User: What is the target, and where does the binder sit?

Reply: It is a ChsH2 C-terminal OB-fold domain-containing protein from Alphaproteobacteria, possibly just one domain of it. The binder, a nanobody, sits against several strands and their neighbouring loops.

User: Here are the sequences, each numbered sequentially, without an antibody numbering scheme.

Target: MKRPVQENLFEEGPPPRLLGSRCRETGELFYPVQAMNPVTHREGTMEQVALPSTGVLLNFSRIARAAPGLPSPFAIGIIALDGGPTLTAQLTDWQDVDLRTGMPVEMTLGCVRTEPDGTSLIGPQYRPAGGSRT

Starting nanobody: DVQLVESGGGLVQPGGSLRLSCAASESIFRGNVMAWYRQGPGEQRELVAVIAANGIAGYADSVKGRFTISRDNAKNMVYLLMSNLRPEDTAVYYCNRPFSTPWGQGTQVTVSS

This is the structural model for those sequences.
């Protein structure tokens, strides 16, 4: 059984994207979806948008033995999305890659947690940006 | 007018400190991740540190604990405070937005006794 980890968090794609807000007045992007611009404090200026699917890995941690229900081994990263918002998310497809600060990453969807009853919670994960290109 | 201007390099003894500065045009800087890179003689340019618009930073392993990246968003400035410098830190240092061209001229850092 599968369900989204949170309603209205992402769209499936391709490519999958997080949902956030853009201020019509400033062009700034925010995550998660905001009813009010948190910088200007003005209401009525925010529209829901799909955020860019790519970004930069700022930092990461690897944990050899994760808590029950989480992937094991487990990695988490801090990502700055193209367009500005930052977030913390699970990393995937990292075990055969030399993870490093500053590398490009891209969003994918996968099982972020399994509940005790076996339900898979689907959510955002970030992986090293795919194929080699010059 | 698009410009990246690095400054603050120089000759320093091992164990010393320097503070690099980067002036960036608003179009490169505003809202973007900024980074410092370096290139030693005969080497490829490598990432040193990154900083998001909100100030969250990341570092290459070789400089963690010795270097601090910072930014001043009002002035479109990025800084690199380098401490406990080693001869292997000798390089031309560049700032840029990741995955972007063109590059500035860079600023030379030389660490030798």
């Amino acid at each position: 059984m599968k369900r989204p980890v949170q309603e209205n968090l992402f769209e499936e794609g391709p490519p999958p994207r997080l949902l956030g807000s853009r201020c019509r007045e400033t062009g700034e992007l925010f995550y998660p979806v905001q009813a009010m611009n948190p910088v200007t404090h003005r209401e009525g200026t925010m529209e829901q948008v799909a955020l860019p699917s790519t970004g930069v890995l700022l930092n990461f941690s690897r944990i050899a033995r994760a808590a029950p229900g989480l992937p094991s081994p487990f990695a988490i990263g801090i990502i700055a999305l193209d367009g500005g918002p930052t977030l913390t998310a699970q990393l995937t497809d990292w075990q055969d890659v030399d993870l490093r600060t500053g590398m490009p990453v891209e969003m994918t969807l996968g099982c972020v947690r399994t509940e005790p009853d076996g339900t898979s919670l689907i959510g955002p994960q970030y992986r090293p940006a795919g194929g080699s290109r010059t | 007018d698009v410009q990246l201007v690095e400054s603050g390099g120089g000759l320093v003894q091992p164990g010393g400190s320097l503070r690099l500065s980067c002036a960036a045009s608003e179009s490169i800087f505003r809202g973007n991740v900024m980074a410092w890179y370096r290139q030693g003689p005969g080497e490829q340019r490598e990432l040193v540190a990154v900083i998001a618009a909100n100030g969250i930073a990341g570092y290459a392993d070789s400089v963690k604990g010795r270097f601090t990246i910072s930014r001043d968003n009002a002035k479109n400035m990025v800084y690199l405070l380098m401490s406990n410098l080693r001869p292997e830190d000798t390089a031309v240092y560049y700032c840029n937005r990741p995955f972007s061209t063109p590059w500035g001229q860079g600023t030379q850092v030389t660490v030798s006794s």

How do they meet?

Reply: Every structure and outcome here is computed from a model, not measured. The nanobody's Val50 and Ile56 in CDR2 rest against target Leu58, while Asn54 hydrogen-bonds to target Thr86. In CDR3, Pro98 and Phe99 meet target Val56, with Phe99 also reaching target Pro104. Framework Leu47 lies against target Thr101 and Gly102. Each design is built on and compared with the reference, the best so far, initially this nanobody.

User: What happens with tryptophan in place of Val50 and arginine in place of Ala57, both in CDR2?

Reply: Predicted affinity falls sharply. Val50 sits against target Leu58 and Ala57 only grazes it, but the variant has no reliable placement. The larger side chains may crowd this patch.

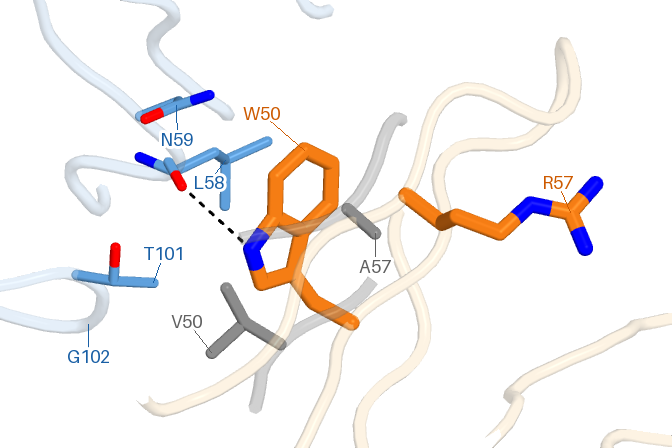
Trp50 and Arg57 near target Leu58 and Thr101, with old side chains gray, new ones orange and target residues blue. Here and below, any dashes link polar atoms that lie close in one sampled model; the text goes by what most predictions agree on, which may be fewer bonds.

User: What about histidine in place of Gly31 in CDR1, valine in place of Pro98 and tryptophan in place of Phe99?

Reply: Predicted affinity rises, making this the reference. Gly31 only brushes target Gly83 and Gly84, whereas His31 rests against target Glu28. Val98 keeps the contact with target Val56. Trp99 leaves that valine but retains target Pro104 and hydrogen-bonds to the target's Gly102 backbone, which phenylalanine's ring cannot do. No substitution can be credited alone.

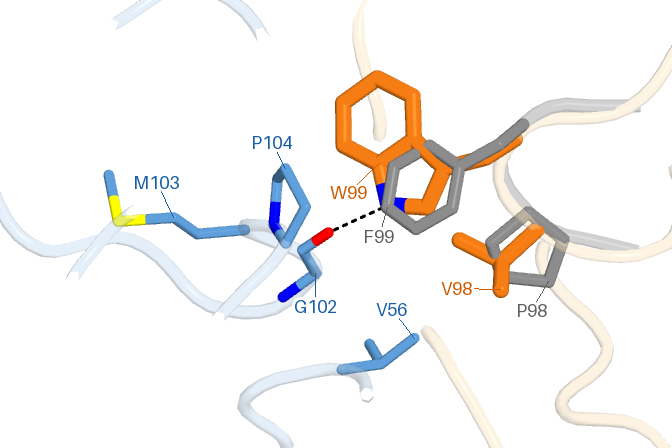
Trp99 and Val98 beside target Val56, Gly102 and Pro104.

User: And methionine in place of Val50, proline in place of Ile56 and threonine in place of Val98?

Reply: The predicted loss is large, despite new hydrogen bonds from CDR1. Met50 spreads over more target surface, but Pro56 trades target Leu58 and Ile78 for Thr86, and Thr98 hardly reaches target Val56. Weakened hydrophobic packing may outweigh the additions.

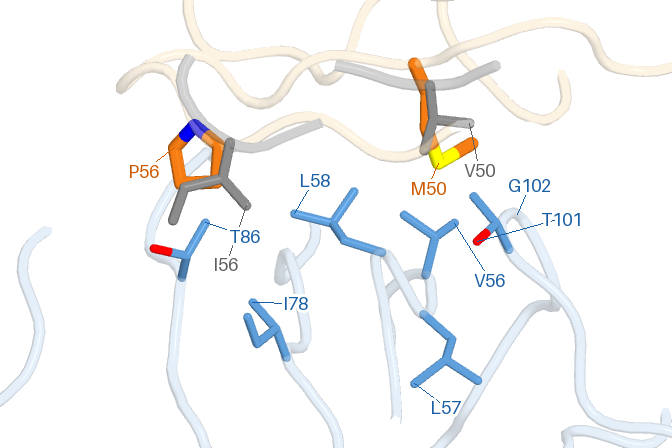
Met50 and Pro56 with target Leu58, Ile78 and Thr86.

User: How about alanine in place of Val50, serine in place of Ile56 and tryptophan in place of Val98?

Reply: Predicted affinity is far lower, and the binding position is uncertain. Shrinking both side chains that cover target Leu58 could leave it poorly buried, while tryptophan may be too bulky beside target Val56.

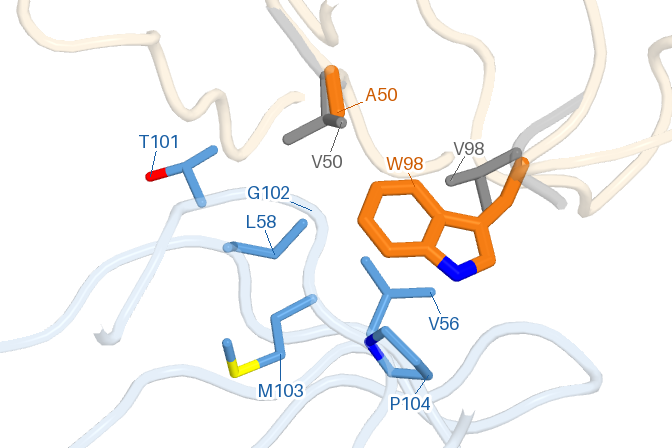
Trp98 and Ala50, overlaid on the reference pose, near target Val56 and Leu58.

User: Suppose valine goes in place of Arg30 in CDR1, asparagine in place of Val50 and arginine in place of Gly58 in CDR2?

Reply: The modelled interface deteriorates greatly, with no dependable pose. Arg30 and Gly58 touch the target only lightly in the reference. Polar asparagine plausibly suits target Leu58 less than valine does, and Arg58 may lack room.

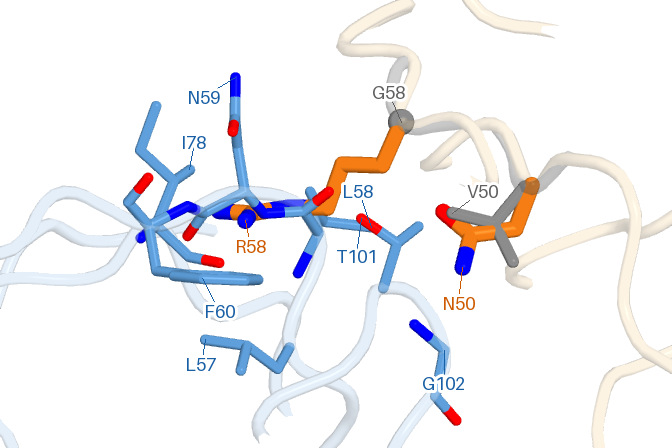
Arg58 and Asn50, overlaid on the reference pose, near target Leu58 and Thr101.

User: What does phenylalanine in place of His31 do, with histidine in place of Trp99?

Reply: It brings a predicted gain and becomes the reference. Phe31 keeps target Glu28, adds target Gly27 and forms a backbone-to-backbone hydrogen bond with target Gly84. Arg30 now bonds to the target's Thr26 backbone. His99, which like tryptophan has a ring NH, preserves the bond to target Gly102 and the contact with Pro104. Better seating of CDR1 may explain the gain, though neither substitution is tested alone.

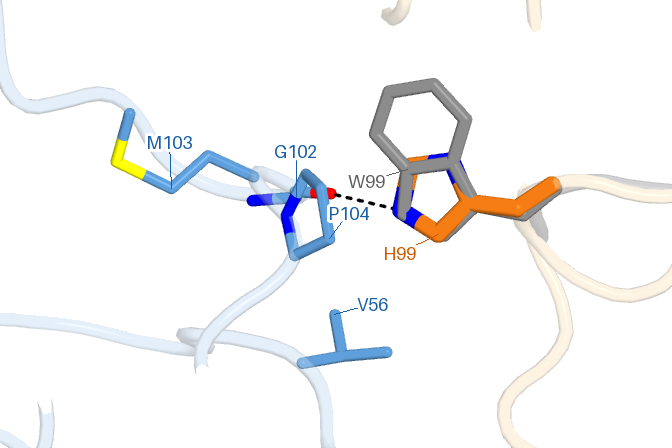
The change from Trp99 to His99 beside target Gly102 and Pro104.

User: What about serine in place of Arg30 and histidine in place of Ile56?

Reply: Predicted affinity falls. His56 meets target Leu58 and Ile78, but short Ser30 loses the bond to target Thr26, and Phe31's bond to target Gly84 disappears too. That suggests a loosened CDR1.

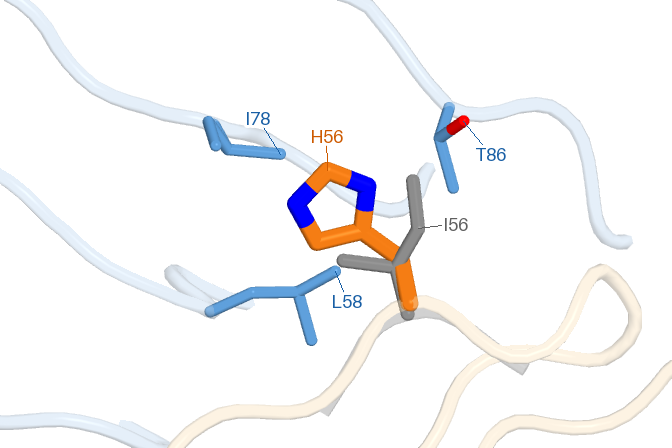
The change from Ile56 to His56 near target Leu58 and Ile78.

User: And asparagine in place of Arg30, threonine in place of Ile56 and asparagine in place of Tyr59 in CDR2?

Reply: This gives a predicted loss. Thr56 still meets target Leu58, and Asn59 keeps tyrosine's backbone hydrogen bond to target Thr101. Asn30 loses the bond to target Thr26, so arginine's reach may matter.

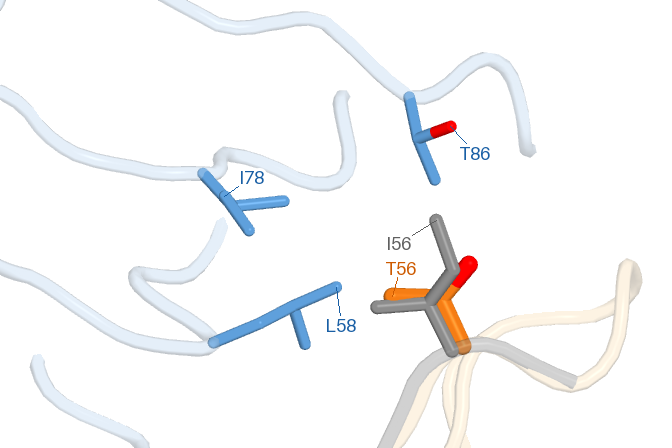
The change from Ile56 to Thr56 near target Leu58 and Ile78.

User: How does tryptophan in place of Arg30 fare, with valine in place of Ile56?

Reply: Predicted affinity drops steeply, and the nanobody cannot be placed reliably. Tryptophan may not reproduce arginine's bond to target Thr26, and valine offers target Leu58 less surface, but no contacts are available to confirm either idea.

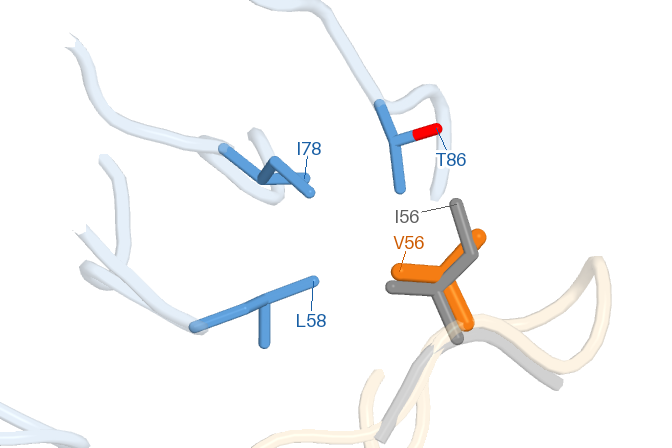
The change from Ile56 to Val56 near target Leu58 and Ile78.

User: What about leucine in place of Ile56, threonine in place of Ala57 and histidine in place of Gly58?

Reply: The modelled interface deteriorates badly. His58 hydrogen-bonds to target Thr101, but Tyr59 loses its bond there, and Thr57, like alanine, makes no lasting contact. Val50 leaves target Leu58 and Leu56 only skims it. Although the nanobody's Val33 moves in, disturbed CDR2 packing is a likely cost.

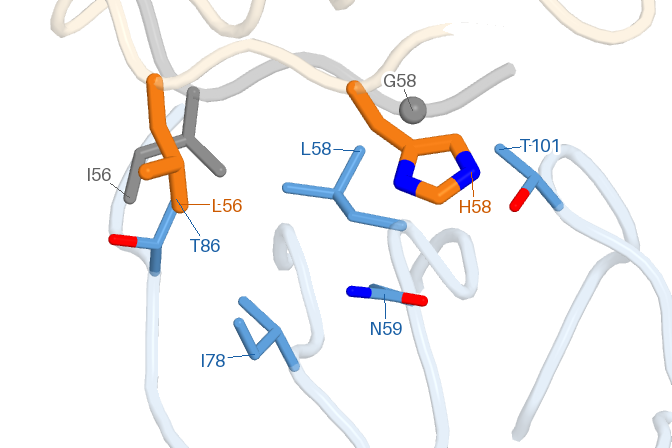
His58 and Leu56 with target Leu58, Ile78 and Thr101.

User: And threonine in place of Ala52 in CDR2, arginine in place of Asn54 and aspartate in place of His99?

Reply: Predicted affinity is much lower. Thr52 sits closer against target Leu58 and Thr86, and Arg54 swaps the Thr86 bond for a salt bridge with target Glu28. However, Asp99 loses target Gly102 and Pro104, and Phe31 loses its bond to target Gly84. The new charge pair apparently cannot compensate.

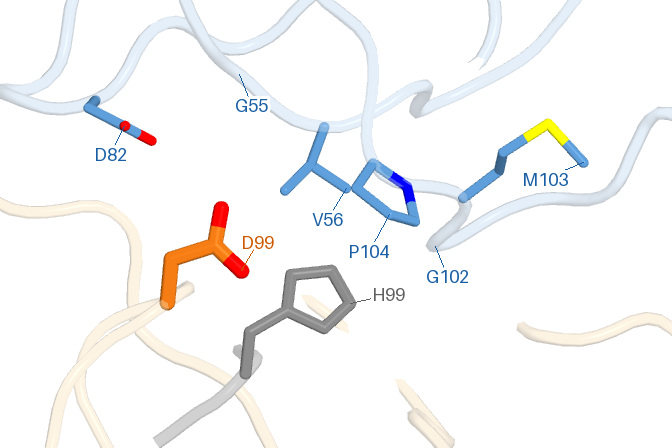
The change from His99 to Asp99 near target Gly102 and Pro104.

User: What happens with phenylalanine in place of Val50, histidine in place of Gly58 and arginine in place of Tyr59?

Reply: A large predicted loss follows. Phe50 extends from target Leu58 to Thr101 and Gly102, His58 bonds to target Thr101, and Arg97 pairs with target Asp82. Yet Leu47 and position 59 both lose target Thr101, so the added bulk may displace existing contacts.

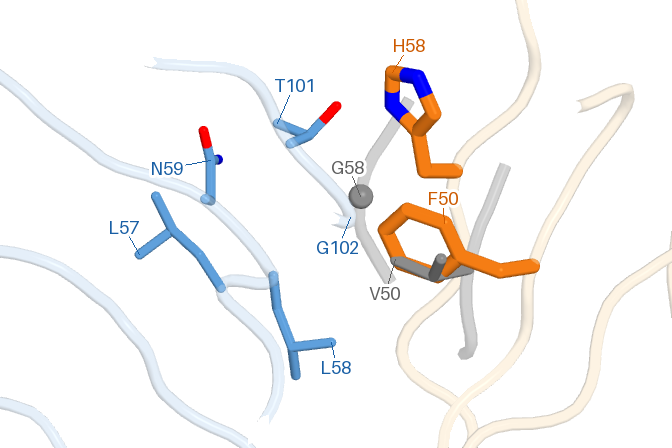
Phe50 and His58 with target Leu58, Thr101 and Gly102.

User: How about glutamate in place of Phe31 and lysine in place of Gly58?

Reply: Predicted affinity falls a long way, leaving no trustworthy pose. Glutamate could repel target Glu28, where the ring rests in the reference, and lysine may be crowded near target Thr101.

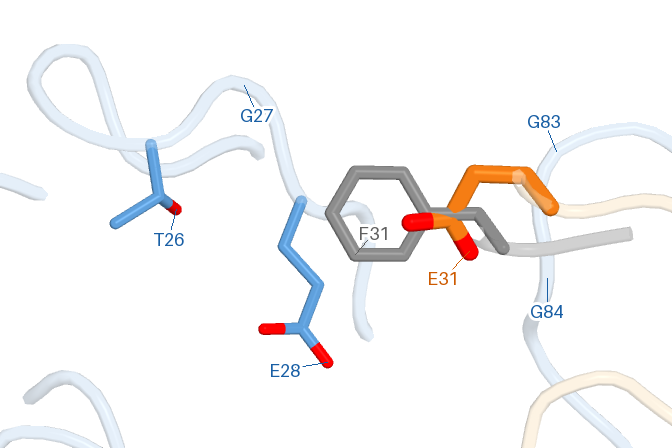
The change from Phe31 to Glu31 near target Gly27 and Glu28.

User: And aspartate in place of Phe31, alanine in place of Ile56 and histidine in place of Tyr59?

Reply: The modelled interface deteriorates severely. Asp31 gives up the ring's contacts and merely brushes target Gly83 and Gly84. Ala56 scarcely reaches target Leu58, and His59 loses the bond to target Thr101. The loss is probably shared among these thinned contacts.

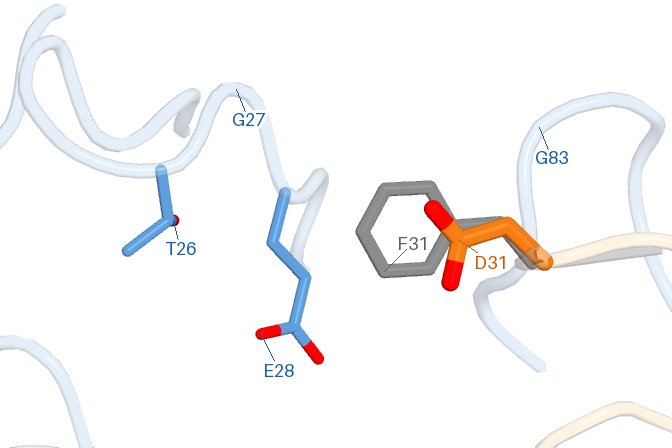
The change from Phe31 to Asp31 near target Glu28 and Gly83.

User: What about glycine in place of Phe31, phenylalanine in place of Val98 and aspartate in place of His99?

Reply: Predicted affinity is far lower, with no settled placement. The rings that meet target Glu28 and Pro104 are both gone, and Phe98 may fit poorly against target Val56.

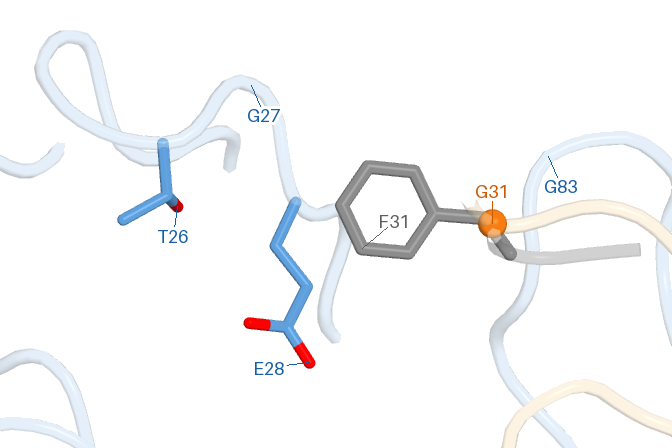
The change from Phe31 to Gly31 near target Gly27 and Glu28.

User: And isoleucine in place of Phe31, serine in place of Asn54 and arginine in place of His99?

Reply: The predicted loss is large. Ile31 meets target Gly83 instead of Gly27 and Glu28, and Ser54 loses the bond to target Thr86. Arg99 keeps target Pro104 but exchanges the Gly102 bond for a salt bridge with target Asp82. The lost hydrogen bonds and ring packing seem to matter more.

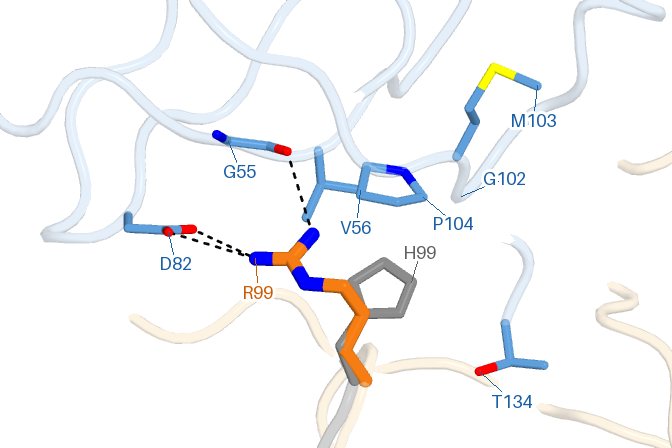
The change from His99 to Arg99 near target Asp82, Gly102 and Pro104.

User: Which design is best overall?

Reply: The one with phenylalanine in place of Gly31, valine in place of Pro98 and histidine in place of Phe99. Its predicted affinity is far higher than the starting nanobody's, and its interface is modelled with confidence.

Final nanobody: DVQLVESGGGLVQPGGSLRLSCAASESIFRFNVMAWYRQGPGEQRELVAVIAANGIAGYADSVKGRFTISRDNAKNMVYLLMSNLRPEDTAVYYCNRVHSTPWGQGTQVTVSS

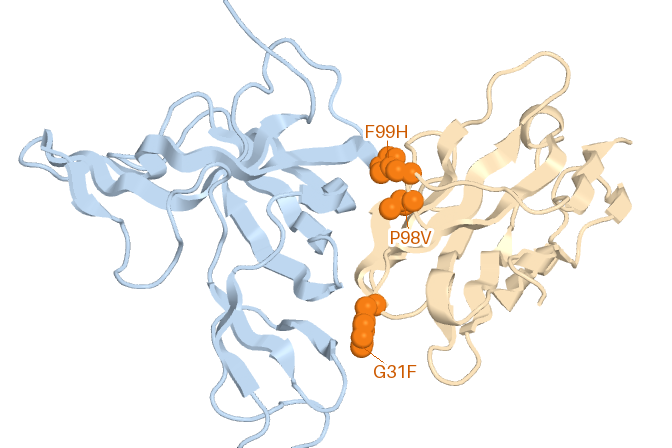
The final complex, target pale blue and binder pale orange, with side chains that differ from the start as orange spheres.

User: What does this target want from a binder?

Reply: The predictions favor a compact hydrophobic centre, with the nanobody's Val50 and Ile56 on target Leu58, and Val33 and Val98 on target Val56. Around it, they favor an aromatic ring at 31 against target Gly27 and Glu28, and a ring with an NH at 99 to meet target Gly102 and Pro104. Arg30 and Asn54 supply hydrogen bonds to target Thr26 and Thr86, while Leu47 and the Tyr59 backbone hold target Thr101.

Since substitutions always come in groups, individual preferences remain inferences. The predictions argue against acidic residues at 31 or 99, bulk at 50, 58 or 98, shrinking Ile56, replacing Arg30, and trading established hydrogen bonds for salt bridges.